Side-chain recognition between a minibinder and a DjlA-type domain

Target sequence: MALGWLRERGEELRKQAGDTLKRFQNQKMLDALTGGCAWLASADGTISGEEKRKMLNFMRVSPEMNVFETKAVLTSFSSIADTFEVDYEFGRIEAVRRIALIKDDAAAANVLVRLVCIIGGSDGTFDADEKKVVREICHLLDLDPAQFDV

Starting binder sequence: SLSKKEKKKVKKFLKEARKIIKKVNKKMPDEDKLLLRFFYMEFIQNLQNGEFDAAEEFIKKLKEILKELD

Backbone model:
Amino acid sequence: MALGWLRERGEELRKQAGDTLKRFQNQKMLDALTGGCAWLASADGTISGEEKRKMLNFMRVSPEMNVFETKAVLTSFSSIADTFEVDYEFGRIEAVRRIALIKDDAAAANVLVRLVCIIGGSDGTFDADEKKVVREICHLLDLDPAQFDV
Amino acid sequence: SLSKKEKKKVKKFLKEARKIIKKVNKKMPDEDKLLLRFFYMEFIQNLQNGEFDAAEEFIKKLKEILKELD
Repeated sequence: MALGWLRERGEELRKQAGDTLKRFQNQKMLDALTGGCAWLASADGTISGEEKRKMLNFMRVSPEMNVFETKAVLTSFSSIADTFEVDYEFGRIEAVRRIALIKDDAAAANVLVRLVCIIGGSDGTFDADEKKVVREICHLLDLDPAQFDV
Repeated sequence: SLSKKEKKKVKKFLKEARKIIKKVNKKMPDEDKLLLRFFYMEFIQNLQNGEFDAAEEFIKKLKEILKELD
């Protein structure tokens, strides 16, 4: 019963997030989302092929991402995930560049961080490395980390 | 903005939620974990807005879920 309730209520929250994301459906927002997710997946300094595939699967099964074409999501994420795999600092620099492009829109910035936390998280709560990444993203976007429990 | 008393209440809610989530996540498939993350973000927002009745309902649901998984 409670698991059934969780699934029904969770689907409602996903629809709300997707409806909000529609207002920001552009290439800059897509690149910032995939950049943040790749950065969070690389939080311990490395990203494996398995971790890349797992993150792509999370983005594919997240209905809110349906505002973007699947091929566009794959291309955007793979580009930066491959960079992180080669060199973490090169990946981080690219992620910072992507995320900074949406800084001027506080509503978009808030949605970005929320979705990165939801899609990119590995547990129900964040470990120390993940919290550090989310805090850096919040700093870039002038957002209060407390809003995201980091 | 939250009062000092309310901030102390937020800390208590967060501590309790984190403890239960850690247990529930050990027993849930990945799809349910992802849905729980949406709820957790809503819970954080409710706490920051002083919506403690909503936050308490989330804790109650977490406890029910844990019971169902045991």

The target is a co-chaperone DjlA N-terminal domain-containing protein from Hyphomicrobiales, possibly just one domain of it. The binder has 70 residues in three helices. Its second helix lies across the target's Leu6, Gly10, Leu13 and Ile118 and forms salt bridges with target Arg7 and Arg9. Its third helix meets the target's N-terminus and Trp5, while its first reaches target Asp149. All structures and effects on binding described here are computed, not measured. Each variant is made from the best design so far and compared with it, and all mutations are in the binder.

1. With p.Arg37Glu/p.Gln48Glu/p.Leu69Lys, predicted affinity falls sharply, and no reliable complex emerges. Arg37 originally hydrogen-bonds to the backbone of target Ile118 and rests against Gly121, whereas Gln48 and Leu69 only graze the target. Glutamate cannot donate a bond to a backbone carbonyl, making position 37 the likeliest cause, though it is not changed alone.

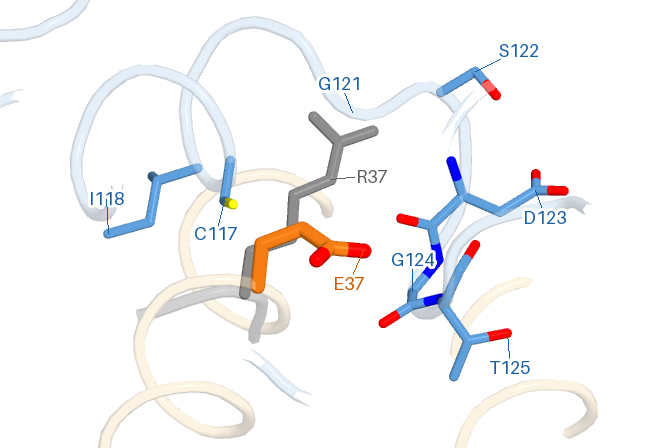
Position 37 (p.Arg37Glu), overlaid on the earlier pose near target Ile118 and Gly121, with the old side chain gray, the new one orange and target residues blue. Each close-up shows one of several predicted models, with close polar atoms joined by dashes; a bond that most other predictions lack is treated as absent in the text.

2. Predicted affinity rises markedly with p.Leu34Thr/p.Ile44Val. Leu34 lay against target Ile118; threonine instead meets target Phe58 and Val61. Val44 keeps the contact with target Asp149 and exchanges Gln147 for Phe148. Binder Leu14, Asn25 and Asp30 also gain contacts, suggesting that the smaller side chains let the helices settle better. Both mutations are carried forward.

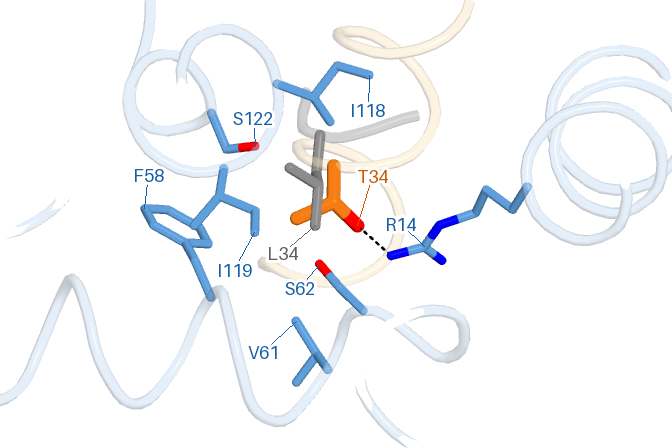
The p.Leu34Thr site, with target Phe58, Val61 and Ile118.

3. The variant p.Lys22Tyr/p.Ile65Tyr/p.Glu68Ile lowers predicted affinity. Glu68 hydrogen-bonds to the backbone of target Ala2 and Leu3, as suits an acid facing the exposed amides at the start of a helix. Isoleucine merely touches Ala2, which may explain the decline. Tyr65 shifts from target Ala2 and Leu3 to Leu3 and Leu6, and Tyr22 makes no lasting contact.

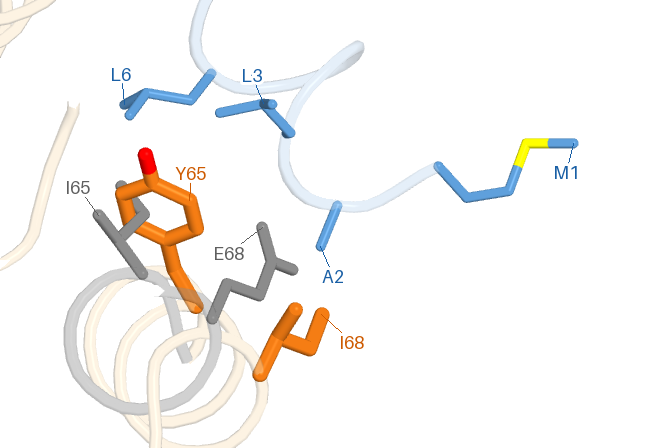
Mutations p.Ile65Tyr/p.Glu68Ile beside target Met1, Ala2, Leu3 and Leu6.

4. For p.Phe39Ala/p.Gly50Ala/p.Glu57Phe, predicted affinity rises substantially. Phe39 covered target Trp5, Leu6, Arg9 and Leu13, while alanine only brushes the two leucines. Phe57 now lies against Trp5, which Glu57 did not engage, and binder Leu36 gains target Leu6. Loop residue 50 stays out of contact. Relief of crowding and a new aromatic partner for Trp5 are both plausible causes. This becomes the best design so far, with all three mutations retained.

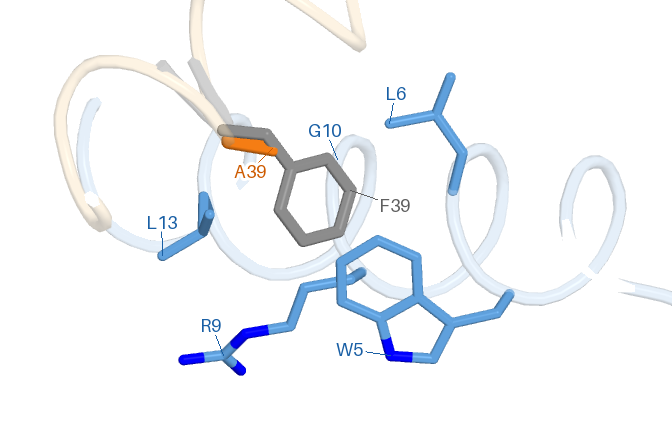
The p.Phe39Ala site, facing target Trp5, Leu6, Arg9 and Leu13.

5. Predicted affinity falls steeply with p.Glu42Phe/p.Gln45Tyr/p.Lys61Phe, leaving no dependable pose. Glu42 had paired with target Arg9, Lys61 had lain along target Trp5, and Gln45 was peripheral. Replacing these flexible polar residues with rigid rings removes the salt bridge and may overfill the interface.

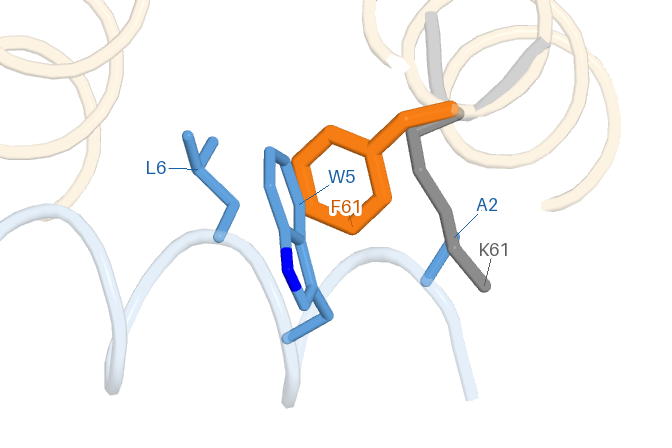
Mutation p.Lys61Phe, superimposed on the earlier pose near target Ala2, Trp5 and Leu6.

6. The combination p.Leu14Asn/p.Asn25Ser/p.Gln48Met brings a large fall in predicted affinity. Asn14 replaces leucine's packing against target Asp149 with a hydrogen bond, but Ser25 loses asparagine's bond to target Asp123. Met48 meets target Ala146 and Gln147, as glutamine did. Binder Thr34, Arg37 and Val44 also lose contacts, suggesting that changes in the first helix disturb the seating of the second.

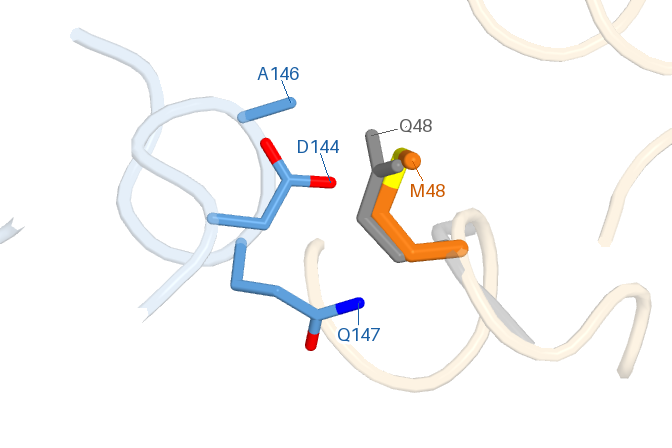
The p.Gln48Met site, with target Asp144, Ala146 and Gln147.

7. With p.Leu35Glu/p.Phe58Tyr/p.Ile65Gly, predicted affinity falls a long way. The binder shifts, and all three positions lose steady contact: 35 with target Arg7, Gly10 and Glu11, 58 with Trp5, and 65 with Ala2, Leu3 and Leu6. An acid beside target Glu11 and a helix-weakening glycine in place of a hydrophobic side chain could each contribute.

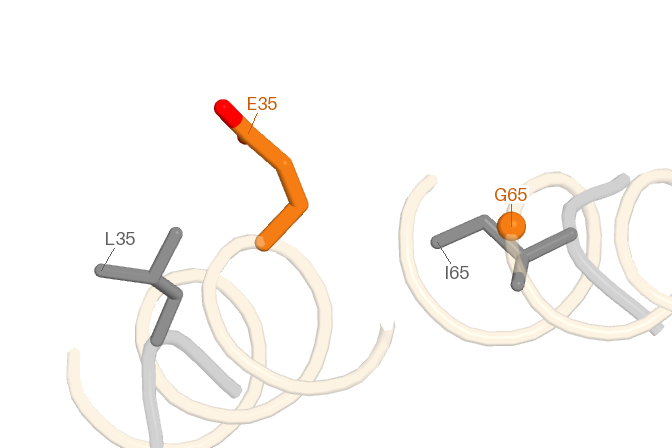
Mutations p.Leu35Glu/p.Ile65Gly, with the old binder laid onto the new pose and no target residue near enough to draw.

8. Predicted affinity falls with p.Leu35Val/p.Glu68Asp. Valine keeps target Gly10 and picks up Leu6, but gives up Arg7 and Glu11. Asp68 only skims target Met1 and Ala2, without glutamate's backbone hydrogen bonds. Both mutations preserve chemical character while shortening the side chain, so reach appears to matter at one or both positions.

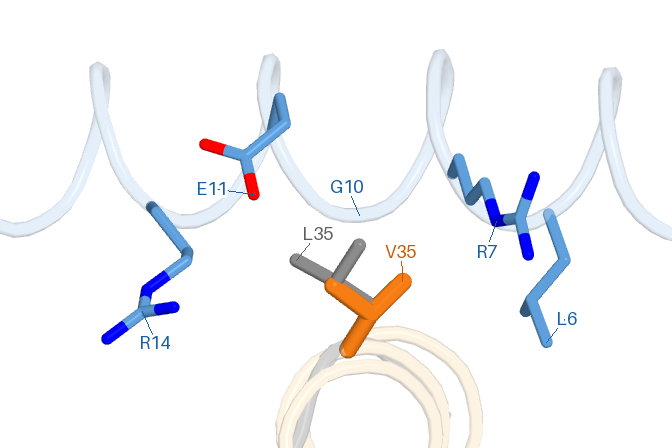
The p.Leu35Val site, along target Leu6, Arg7, Gly10 and Glu11.

9. The variant p.Phe38Met/p.Tyr40Lys/p.Val44Tyr suffers a severe fall in predicted affinity, and its placement is uncertain. Phe38 had sat among target Leu13, Arg14, Leu115 and Ile118. Tyr40 had lain over target Asp123 and Gly124 and hydrogen-bonded to Asp149. Flexible chains probably replace these rings poorly, while tyrosine may not fit valine's place beside target Phe148.

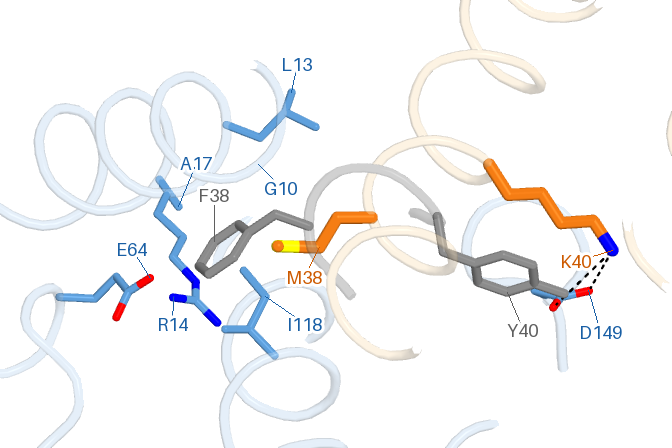
Mutations p.Phe38Met/p.Tyr40Lys, with target Leu13, Arg14, Ile118 and Asp149.

10. For p.Tyr40Leu/p.Glu42Tyr, predicted affinity again falls sharply, without a credible pose. Leucine lacks the hydroxyl that bonds to target Asp149, and tyrosine lacks the charge that complements target Arg9. Either loss could be responsible.

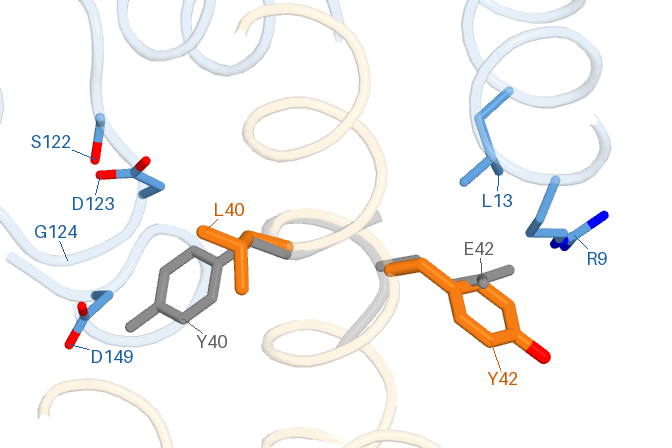
Mutations p.Tyr40Leu/p.Glu42Tyr, placed on the earlier pose near target Arg9, Leu13, Asp123 and Asp149.

11. Predicted affinity is essentially unchanged by p.Glu42Asp/p.Glu64Gln/p.Ile65Leu. Asp42 preserves both the salt bridge to target Arg9 and the contact with Leu13, suggesting that charge matters more than length here. Leu65 keeps target Ala2 and Leu3, though not Leu6, and binder residue 64 remains marginal. The mutations are not carried forward.

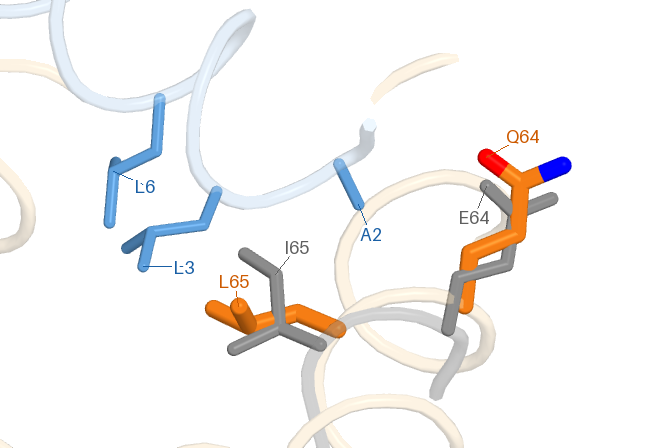
Mutations p.Glu64Gln/p.Ile65Leu beside target Ala2, Leu3 and Leu6.

12. With p.Met28Leu/p.Phe38Asp, predicted affinity falls heavily, and no binding arrangement is well supported. Met28, in a loop, had only fleeting contact with target Leu3 and Leu6. The more probable cause is Asp38, which would put a small charged group where a ring lay among target Leu13, Leu115 and Ile118.

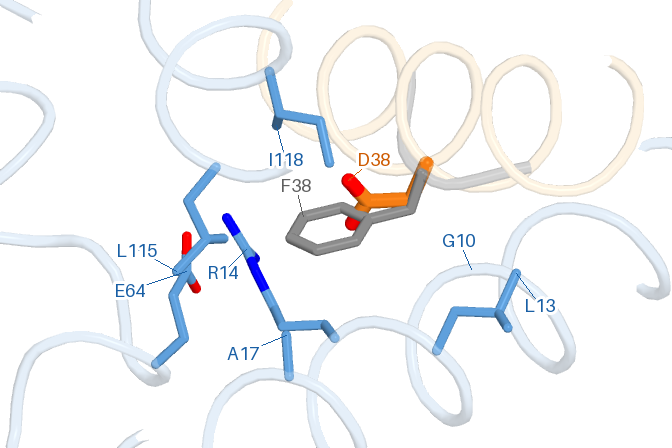
Mutation p.Phe38Asp, overlaid on the earlier pose among target Leu13, Arg14, Leu115 and Ile118.

13. A large fall in predicted affinity follows p.Thr34Asp/p.Lys61Trp, and the complex is poorly defined. Aspartate would place a charge where threonine meets target Phe58. Tryptophan may be too bulky for lysine's place along target Trp5, consistent with the phenylalanine in variant 5, although neither ring is tried alone.

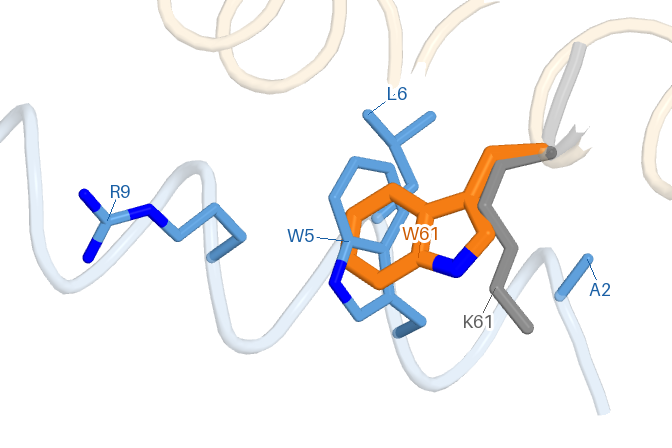
Mutation p.Lys61Trp, superimposed on the earlier pose near target Trp5, Leu6 and Arg9.

14. The pair p.Asn25Arg/p.Arg37Ser leaves predicted affinity about level. Arg25 rests against target Asp123 in place of asparagine's hydrogen bond. Ser37 still touches target Ile118, but loses the backbone bond and the Gly121 contact. That bond thus appears dispensable, at least alongside Arg25, so any harm from Glu37 in variant 1 may owe more to its charge. Neither mutation is kept.

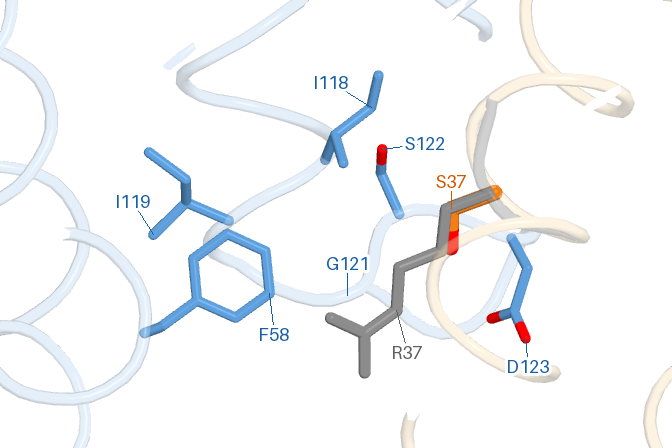
The p.Arg37Ser site, with target Ile118, Gly121 and Ser122.

15. Predicted affinity falls sharply for p.Phe38Gln/p.Glu68Arg, which finds no convincing pose. Glutamine brings a polar amide into the largely nonpolar site around target Leu13 and Ile118. Arginine cannot accept the hydrogen bonds that Glu68 takes from the backbone of target Ala2 and Leu3. Both contact regions are probably compromised.

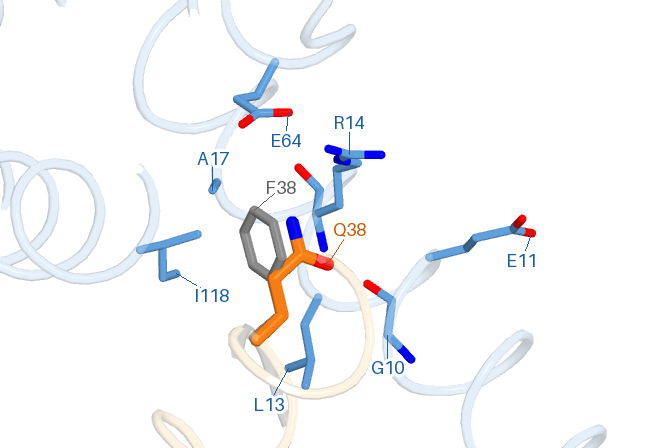
Mutation p.Phe38Gln, placed on the earlier pose near target Leu13, Arg14 and Ile118.

16. With p.Arg37His/p.Ala39Pro, predicted affinity falls considerably. His37 keeps the backbone bond to target Ile118 and adds bonds to Gly121 and Ser122, while Pro39 meets target Leu6, Gly10 and Leu13 more fully than alanine. These gains do not account for the result. Proline may distort the second helix, since binder Glu31 loses its salt bridge to target Arg14 and binder Leu35 slips off Gly10 and Glu11.

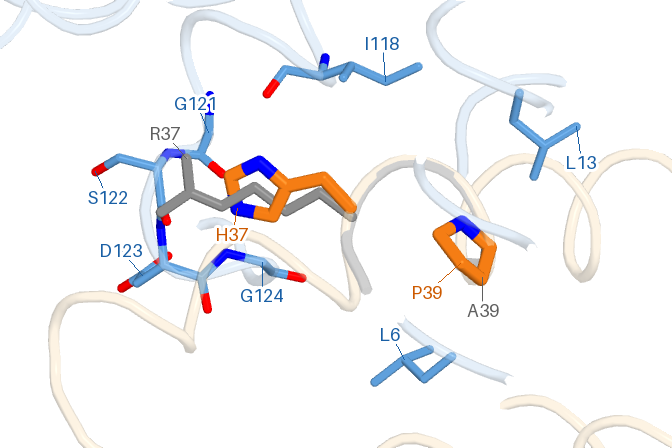
Mutations p.Arg37His/p.Ala39Pro, with target Leu6, Leu13, Ile118, Gly121 and Ser122.

17. The variant p.Arg18Tyr/p.Arg37Asn shows a pronounced fall in predicted affinity. Arg18 had touched target Gly124 and paired with Asp149, despite the like charge of nearby target Lys131; tyrosine only grazes Thr125. Asn37 bonds to the backbone of target Gly121 instead of Ile118, and binder Thr34 loses target Phe58. Given the tolerance of serine at 37, the lost salt bridge is the likelier explanation.

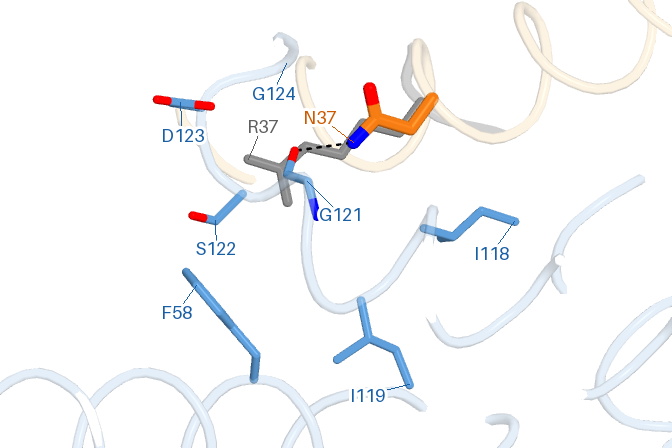
The p.Arg37Asn site, with target Ile118, Gly121 and Ser122.

18. For p.Leu36Glu/p.Arg37Glu/p.Phe58Ala, predicted affinity falls steeply, and no trustworthy complex is obtained. Leu36 had covered target Leu6, and binder Phe58 had met target Trp5. The variant strips away both hydrophobic side chains and again sets an acid by the backbone of target Ile118. Their separate effects cannot be distinguished.

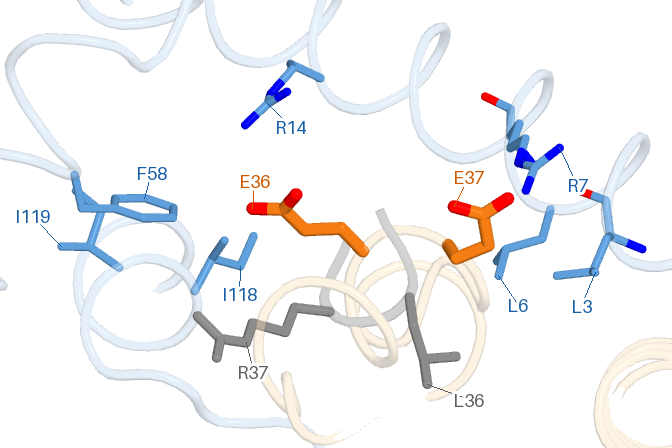
Mutations p.Leu36Glu/p.Arg37Glu, overlaid on the earlier pose near target Leu6, Arg7 and Ile118.

The best design overall is variant 4, which differs from the start by p.Leu34Thr/p.Phe39Ala/p.Ile44Val/p.Gly50Ala/p.Glu57Phe. Its interface is modelled with confidence, and its predicted affinity is far higher than that of the starting binder.

Final binder sequence: SLSKKEKKKVKKFLKEARKIIKKVNKKMPDEDKTLLRFAYMEFVQNLQNAEFDAAEFFIKKLKEILKELD

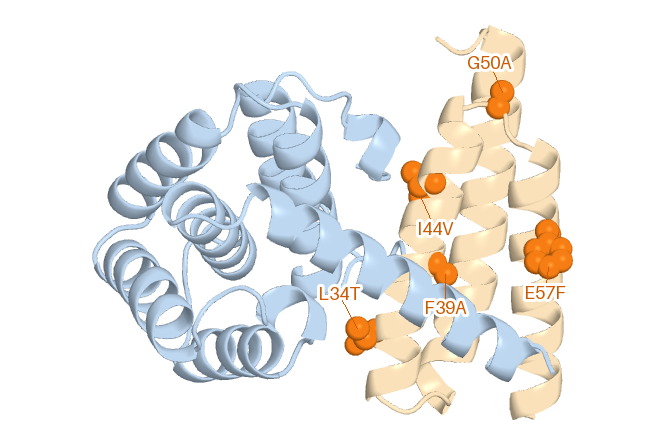
The final complex, with the target pale blue, the binder pale orange and side chains that differ from the start as orange spheres.

Because mutations are always made in groups, preferences at single positions remain inferences. The predictions favor a hydrophobic center on the binder's second helix: Phe38 against target Leu13, Leu115 and Ile118, Leu35 over Gly10, and Leu36 on Leu6. They favor compact neighbors, namely Thr34, Ala39 and Val44. On the third helix, they favor Phe57, Phe58 and Lys61 around target Trp5, with isoleucine or leucine at 65.

Around this center, the favored polar partners are an acid at 42 for target Arg9, a full-length glutamate at 68 for the target's N-terminal backbone, and Arg18 and Tyr40 for target Asp149. Position 37 accepts arginine, or serine when accompanied by Arg25. The predictions argue against acids at 34 through 38, any tested replacement of Phe38, aromatic rings at 42 or 61, and proline or glycine within the contacting helices.